User: The target is an Immunity protein 35 domain-containing protein from Asaia.

Target sequence: MTFDDARAAVEFYLSRSDKPLQIVFEQEFESGWCFRYQSERFLKTHDPDDQLTGSVPLIVDRKTGKIRVCPTDSPLEDNLAYYARTGSFPRK

Starting nanobody, numbered sequentially: EVQLVESGGRLVRTGGSLRLSCAASGRTDGIEAMGWFRQAPGKEREVVAAIYVRSGTRWHADFVKGRFTISRDNAKNTVYLQMNSLKPEDTAVYYCAALDIQSPTENKVYWGQGTQVTVSS

Co-folded model of the target and the binder:
Amino acid sequence: MTFDDARAAVEFYLSRSDKPLQIVFEQEFESGWCFRYQSERFLKTHDPDDQLTGSVPLIVDRKTGKIRVCPTDSPLEDNLAYYARTGSFPRK
Amino acid sequence: EVQLVESGGRLVRTGGSLRLSCAASGRTDGIEAMGWFRQAPGKEREVVAAIYVRSGTRWHADFVKGRFTISRDNAKNTVYLQMNSLKPEDTAVYYCAALDIQSPTENKVYWGQGTQVTVSS
């Protein structure tokens, strides 16, 4: 699975939203790629009222092609390291 | 698993028309959306059109607006892309995609192998 494949998969997943969303951050890690996203409207207006809140990082597993939602109650780097070691995210 | 098989890509002249088909098979009951992407050499894969299974809502990228139409045959789990007024810049490998929702936190996009569309001057 390539980065282009993973990015396209996340864009397709995000297209479900009634609000247009855009990927704003991409990071490769041992098990695949991590993506963050934001409202297209906020990116154009910079109006805090347009800013998406409560968004969560998405990862794409390089081996399985699955899109998984990353928890936000620990630092991103810790969750990605945990995923790389175990194949899942911590439960809580 | 979900398997996607595209067909219909070929060489056509500028201004011509072409219809692509994509049949989904396997465990298709979790599919929430199907769509078409394309990738030209040296470019990123880009979404062309999508159709949402439950609502039937269709979406088309601005660069194909009025020229391409996505449709779906619900009984056959098949989506189509009707491509009219073709231009050389439409030359690309076209990929079918299906979004499978497996759980609230686990999803997968399945891809076909692609079908080549070549539009000559």
């Amino acid at each position: 699975m390539t980065f282009d494949d993973a990015r396209a998969a996340v864009e397709f997943y995000l297209s479900r939203s009634d609000k247009p969303l855009q990927i704003v951050f991409e990071q490769e890690f041992e098990s695949g790629w991590c993506f963050r996203y934001q409202s297209e409207r906020f990116l154009k207006t910079h109006d805090p009222d347009d800013q998406l809140t409560g968004s969560v990082p998405l990862i794409v597993d390089r081996k399985t092609g699955k899109i998984r939602v990353c928890p936000t109650d620990s630092p991103l780097e810790d969750n990605l390291a945990y995923y790389a070691r175990t194949g899942s995210f911590p439960r809580k | 698993e979900v398997q996607l098989v595209e067909s219909g890509g070929r060489l056509v002249r500028t201004g011509g028309s072409l219809r692509l088909s994509c049949a989904a098979s396997g465990r298709t009951d979790g599919i929430e959306a199907m769509g078409w992407f394309r990738q030209a050499p040296g470019k990123e894969r880009e979404v062309v059109a999508a159709i949402y299974v439950r609502s039937g809502t269709r979406w088309h990228a601005d660069f194909v607006k009025g020229r391409f139409t996505i449709s779906r045959d619900n009984a056959k789990n098949t989506v189509y892309l009707q491509m009219n007024s073709l231009k050389p810049e439409d030359t690309a490998v076209y990929y079918c995609a299906a979004l499978d929702i497996q759980s609230p936190t686990e999803n997968k996009v399945y891809w076909g192998q692609g079908t080549q569309v070549t539009v000559s001057s």

Reply: Every structure and effect on binding described here comes from computation rather than measurement.

User: What do G35Y in CDR1 and A50I in CDR2 do together?

Reply: Computed binding goes down sharply, so the start remains the baseline. Both original residues only graze target F12, and the variant cannot be placed reliably. The larger side chains may crowd that ring.

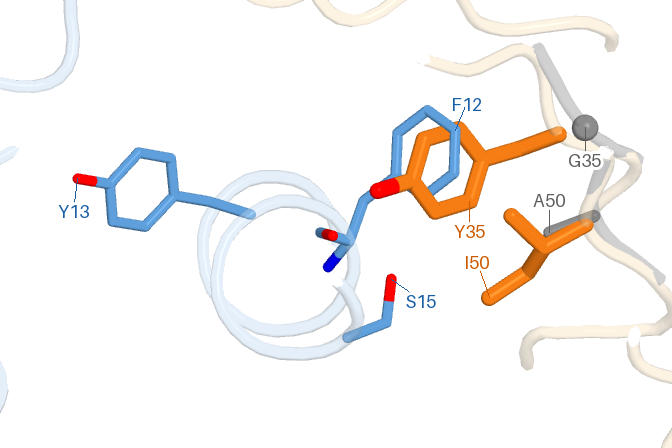
G35Y and A50I overlaid on the earlier pose near target F12, Y13 and S15, with old side chains gray, new ones orange and target residues blue. The close-ups each come from a single predicted structure, whose polar contacts are dashed; only those that persist from model to model count as bonds in the text.

User: What about A33W in CDR1 with E106Y in CDR3?

Reply: The pair is expected to hurt and is dropped. A33 rests against target F12, while E106 forms salt bridges with target K66 and R68. Tyrosine gives up that charge pairing, but with no dependable pose, either edit could be responsible.

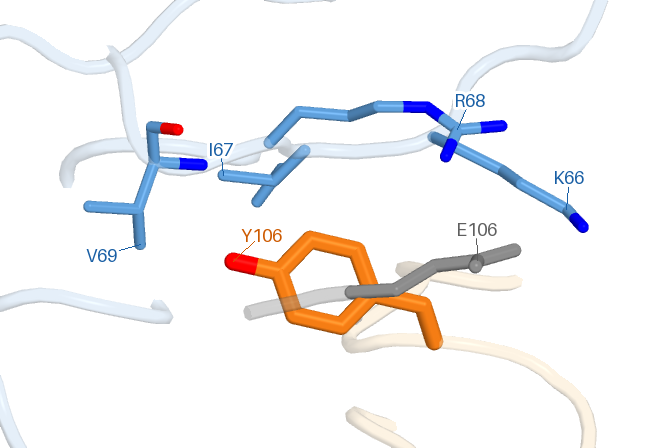
E106Y overlaid on the earlier pose beside target K66, I67, R68 and V69.

User: And A33L alone?

Reply: It is predicted to bind better and becomes the baseline. Leucine still meets target F12, and probably covers the nonpolar ring more fully than alanine. Binder Y52 also gains a hydrogen bond to the backbone of target R16 and loses one to target S15.

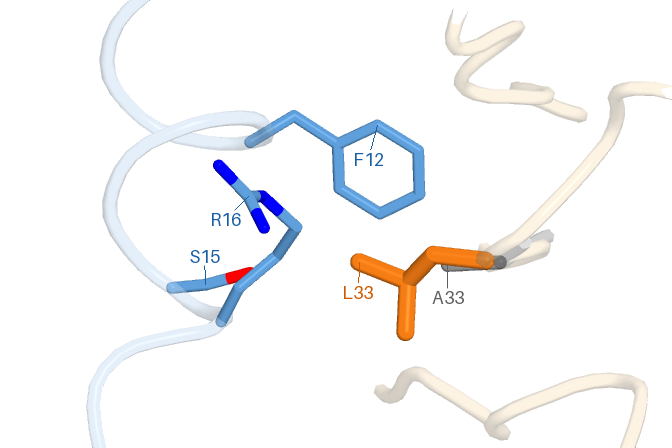
A33L with target F12, S15 and R16.

User: How does G35A fare?

Reply: The predicted effect is strongly negative, so glycine stays. One added methyl group beside target F12 leaves no trustworthy pose. This suggests there is no room for a side chain, which also fits the step containing G35Y.

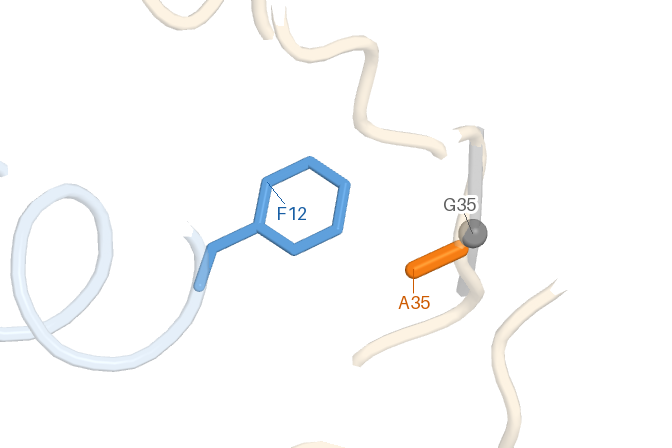
G35A beside target F12.

User: What happens with Q102L and N107V in CDR3?

Reply: Computed binding goes up greatly, and both edits are carried forward. Q102 only skims target K66, whereas leucine lies against it. V107 keeps asparagine's contact with target Y13 and backbone hydrogen bond to target I67, and adds packing against I67. Extra nonpolar contact plausibly helps, though the edits' shares cannot be separated.

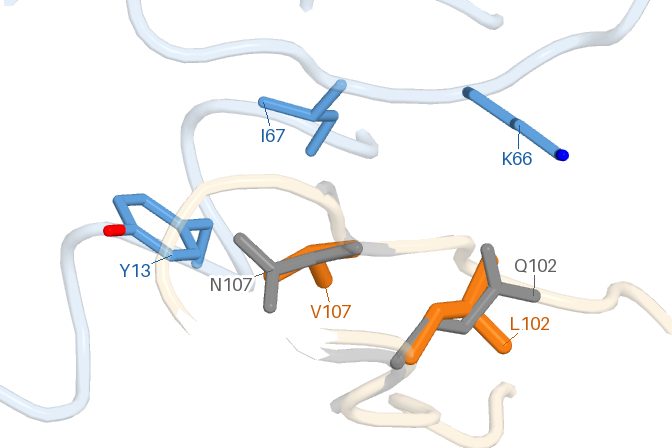
Q102L and N107V with target Y13, K66 and I67.

User: How about L33R with V107Y?

Reply: The prediction is about level, so the baseline stands. R33 trades packing against target F12 for hydrogen bonds to the target backbone at F12, Y13 and S15. Y107 keeps the backbone bond to target I67 but loses the packing there. Binder E32 and Y52 lose their bonds to target R16, and binder L99 leaves target Y13. Gains and losses may cancel.

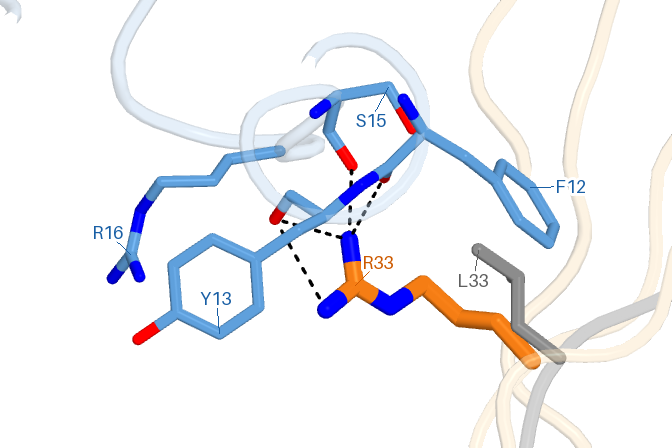
L33R with target F12, Y13, S15 and R16.

User: What do A97E and E106D do in CDR3?

Reply: They come out far behind in the prediction and are discarded. No reliable pose emerges. A97 sits against target F12, where a charged glutamate is probably costly to bury, and the shorter aspartate may miss the salt bridge E106 makes with target K66.

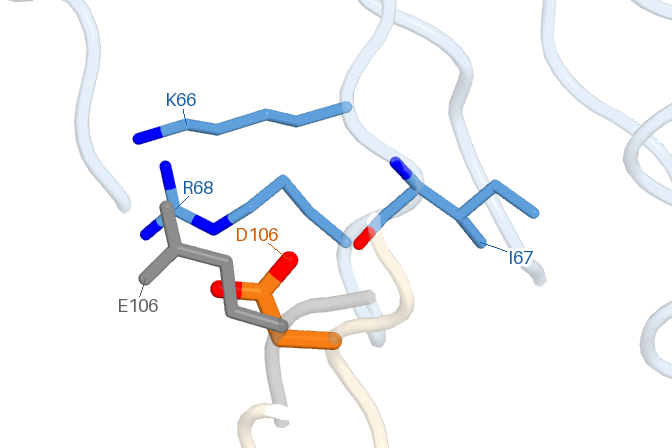
E106D overlaid on the earlier pose near target K66, I67 and R68.

User: And Y52W in CDR2 with V109I in CDR3?

Reply: This variant is predicted to bind much worse, so neither edit stays. W52 still lies against target R16 but lacks tyrosine's hydrogen bond to its backbone. I109 keeps valine's contacts with target A9 and F12 and adds I67. Binder W59 loses target S15, binder W111 loses target A9, and binder E44 nears the like-charged target D4. The added bulk may shift the fit.

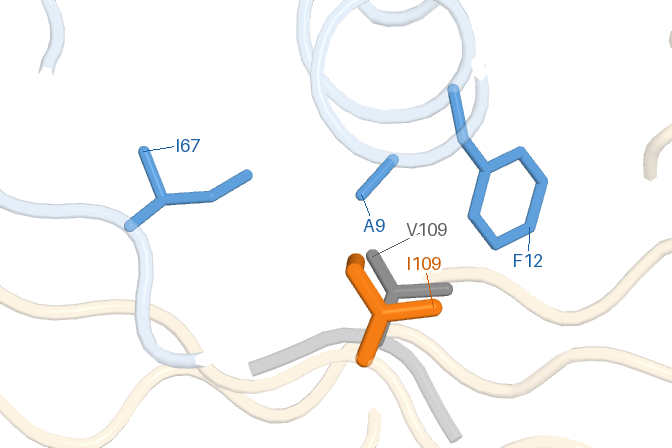
V109I with target A9, F12 and I67.

User: What does L33W do?

Reply: Computed binding goes down steeply, and leucine is retained. Tryptophan touches target R16 as well as F12, but R16 loses its salt bridge with binder E32 and its hydrogen bond and packing with binder Y52. The large ring seems to disrupt these neighbors.

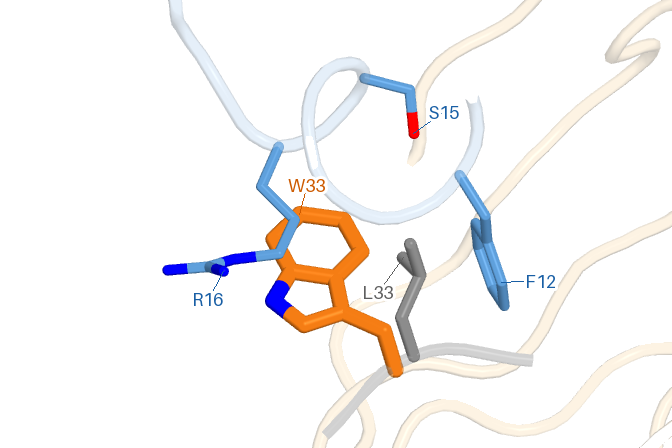
L33W with target F12, S15 and R16.

User: How about M34R in CDR1 with Y52L?

Reply: The predicted effect is roughly neutral, leaving the baseline in place. Either residue at binder position 34 only brushes target F12. L52 gives up tyrosine's contacts with target R16, and binder W111 loses target A9. The contacts do not explain why this costs so little.

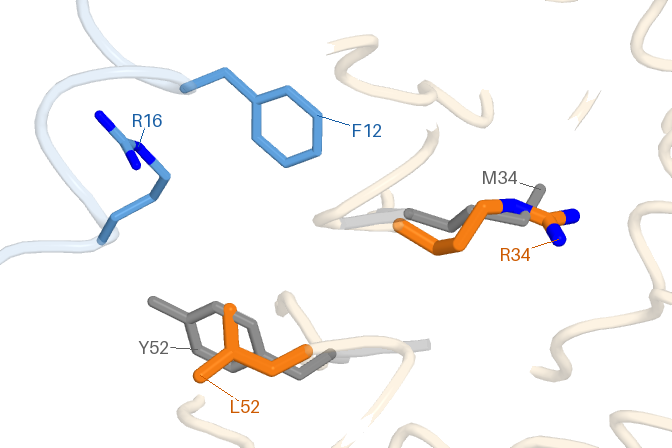
M34R and Y52L with target F12 and R16.

User: What about I101V and V107Y in CDR3?

Reply: The pair comes out ahead in the prediction and becomes the baseline. I101 hardly reaches target R16, and valine makes no lasting contact. Y107 keeps target Y13 and the backbone bond to target I67, without valine's I67 packing. Binder L99, K108 and W111 lose packing against target Y13, K66 and A9, respectively. An aromatic partner may suit Y13, but the contacts do not account for the gain, and neither edit is isolated.

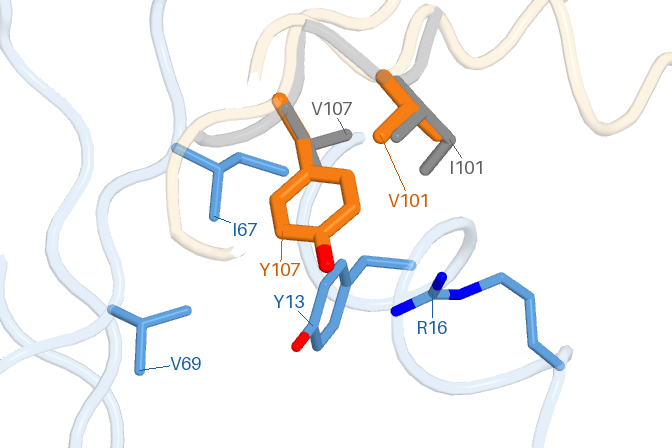
I101V and V107Y with target Y13, R16, I67 and V69.

User: What is the effect of T105L in CDR3?

Reply: Computed binding hardly moves, and threonine stays. Both residues lie against target V69 and pair with it backbone to backbone, a hydrogen bond that needs no particular side chain.

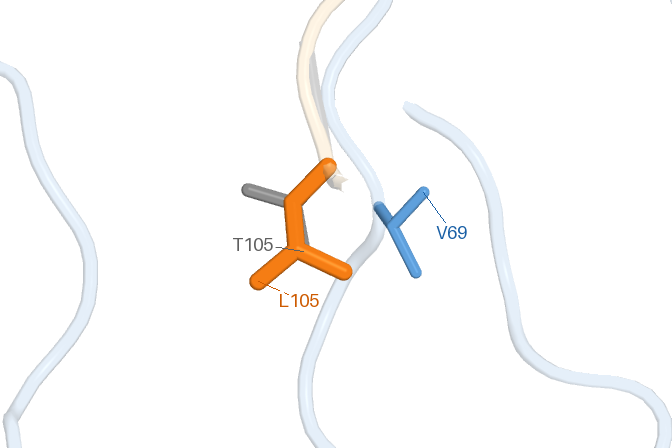
T105L beside target V69.

User: And K108Y in the same loop?

Reply: It is predicted to bind about as well and is not adopted. Lysine's hydrogen bond to the backbone of target T64 gives way to tyrosine packing against target G65 and K66, apparently an even trade.

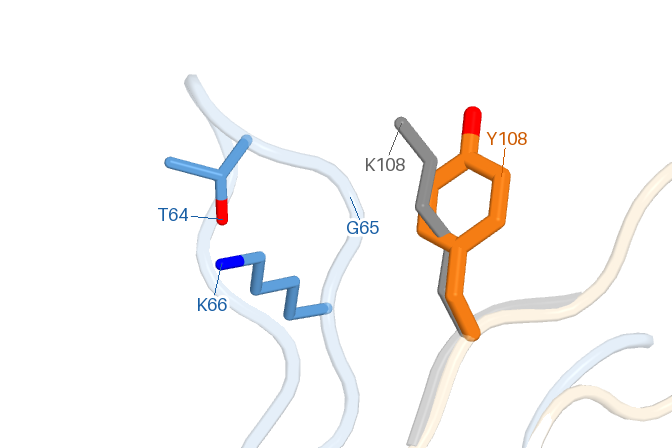
K108Y with target T64, G65 and K66.

User: How does T105E compare?

Reply: It is expected neither to help nor to hurt, so the baseline holds. Glutamate keeps the backbone bond and packing with target V69. With polar, nonpolar and charged residues faring alike, the backbone probably matters most here.

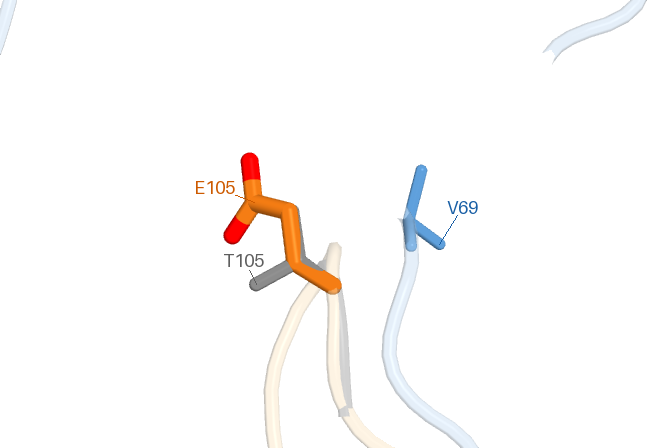
T105E beside target V69.

User: What do L99V and Y107F do in CDR3?

Reply: Their predicted effect is strongly negative, and both are dropped. L99 spans target F12 and R16, while the shorter valine meets F12 and Y13. F107 keeps tyrosine's contacts. Binder E44 loses a salt bridge with target R7, and binder V109 loses target F12. Repacking around position 99 is a plausible cause, though the missing hydroxyl at 107 could also matter.

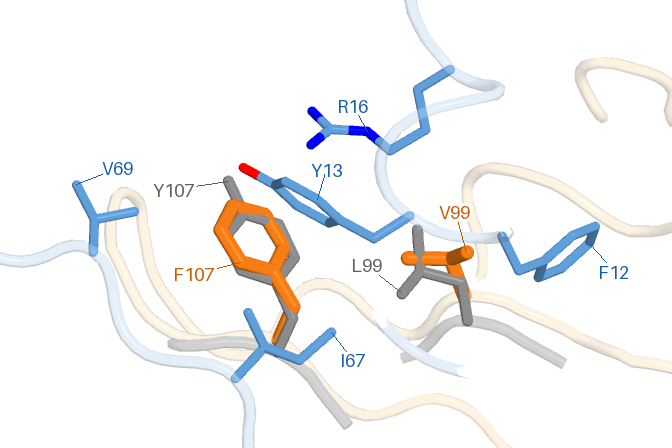
L99V and Y107F with target F12, Y13, R16, I67 and V69.

User: How about Y107V with V109Y?

Reply: The variant falls far behind in the prediction and is set aside. It has no credible pose. Valine at 107 serves in an earlier baseline, so suspicion falls on Y109, probably too large for the space V109 fills against target A9 and F12.

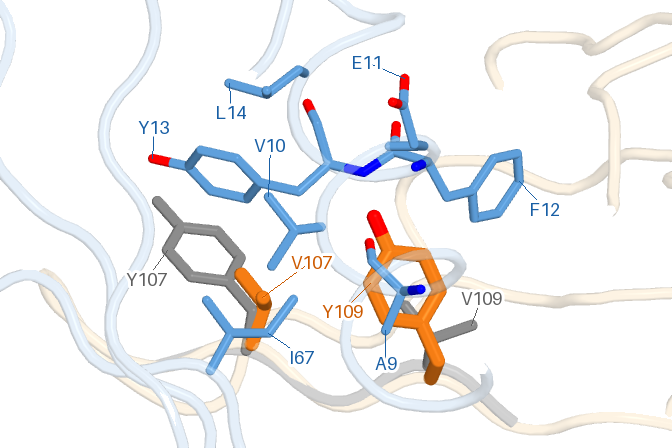
Y107V and V109Y overlaid on the earlier pose near target A9, F12, Y13 and I67.

User: And E32Q in CDR1 with V109Q?

Reply: These are expected to hurt badly and are not kept. The variant's placement is uncertain. E32Q removes the charge that pairs with target R16, and V109Q puts a polar amide where valine meets nonpolar target A9 and F12. Either could contribute.

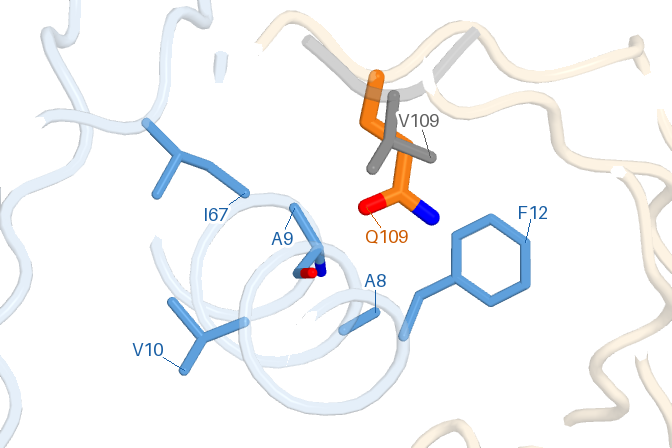
V109Q with target A8, A9, V10, F12 and I67.

User: What does E32K do alone?

Reply: Computed binding goes down, so glutamate stays. The salt bridge with target R16 disappears, and lysine finds no stable contact, consistent with two positive side chains avoiding each other.

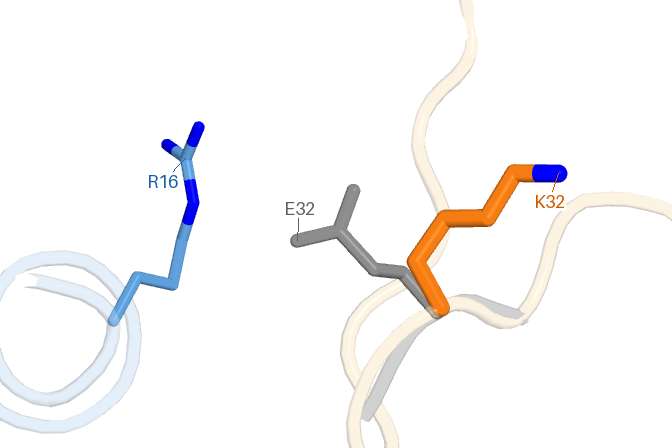
E32K beside target R16.

User: What about G35F with K108E?

Reply: This design is predicted to bind far worse, and the baseline is unchanged. No dependable pose is found. Glutamate cannot replace lysine as a hydrogen bond donor to the backbone of target T64. Still, since even alanine is costly at binder position 35, phenylalanine crowding target F12 is the likelier cause.

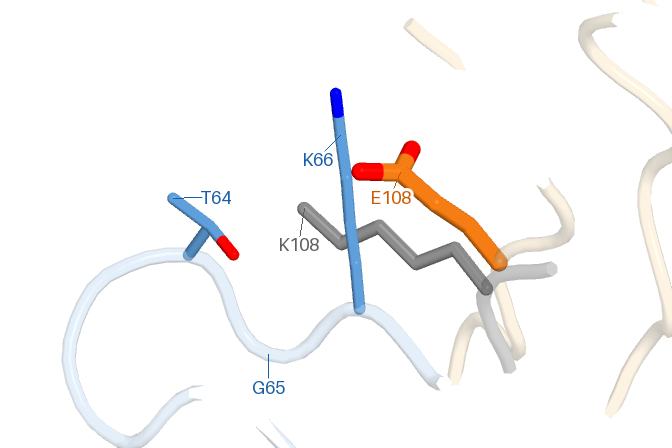
K108E overlaid on the earlier pose near target T64, G65 and K66.

User: Which design is best overall, and what does this target want from a binder?

Reply: The best carries A33L, I101V, Q102L and N107Y. It is predicted to bind far better than the start, with a confidently modelled interface.

Its sequence: EVQLVESGGRLVRTGGSLRLSCAASGRTDGIELMGWFRQAPGKEREVVAAIYVRSGTRWHADFVKGRFTISRDNAKNTVYLQMNSLKPEDTAVYYCAALDVLSPTEYKVYWGQGTQVTVSS

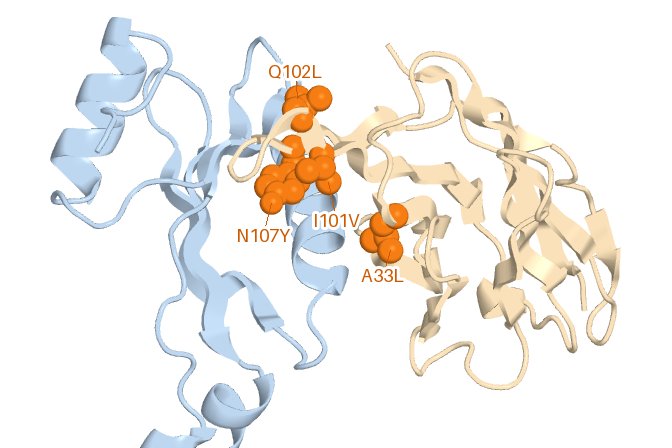
The whole final complex, with the target pale blue, the binder pale orange and side chains that differ from the start as orange spheres.

The predictions favor a closely fitted nonpolar surface around F12 on the target's helix, made by binder L33, F37, A97, L99 and V109, with G35 apparently leaving room. Leucine does better than alanine or tryptophan at 33. Around this patch, binder E32, E44 and R45 pair with the opposite charges of target R16, R7 and D5, although only E32 is probed by edits.

Along the target's strand, the modelled interface uses backbone hydrogen bonds from binder positions 105 and 107 to target V69 and I67. The favored design sets tyrosine at 107 against target Y13, and leucine at 102 and glutamate at 106 against target K66. Position 105 accepts varied side chains, and 108 accepts lysine or tyrosine.

The predictions argue against a side chain at binder position 35, tryptophan at 33 and a positive charge at 32. On the less certain evidence of paired edits, they also disfavor a charge at 97, a shorter residue at 99, replacing glutamate at 106, and larger or polar residues at 109.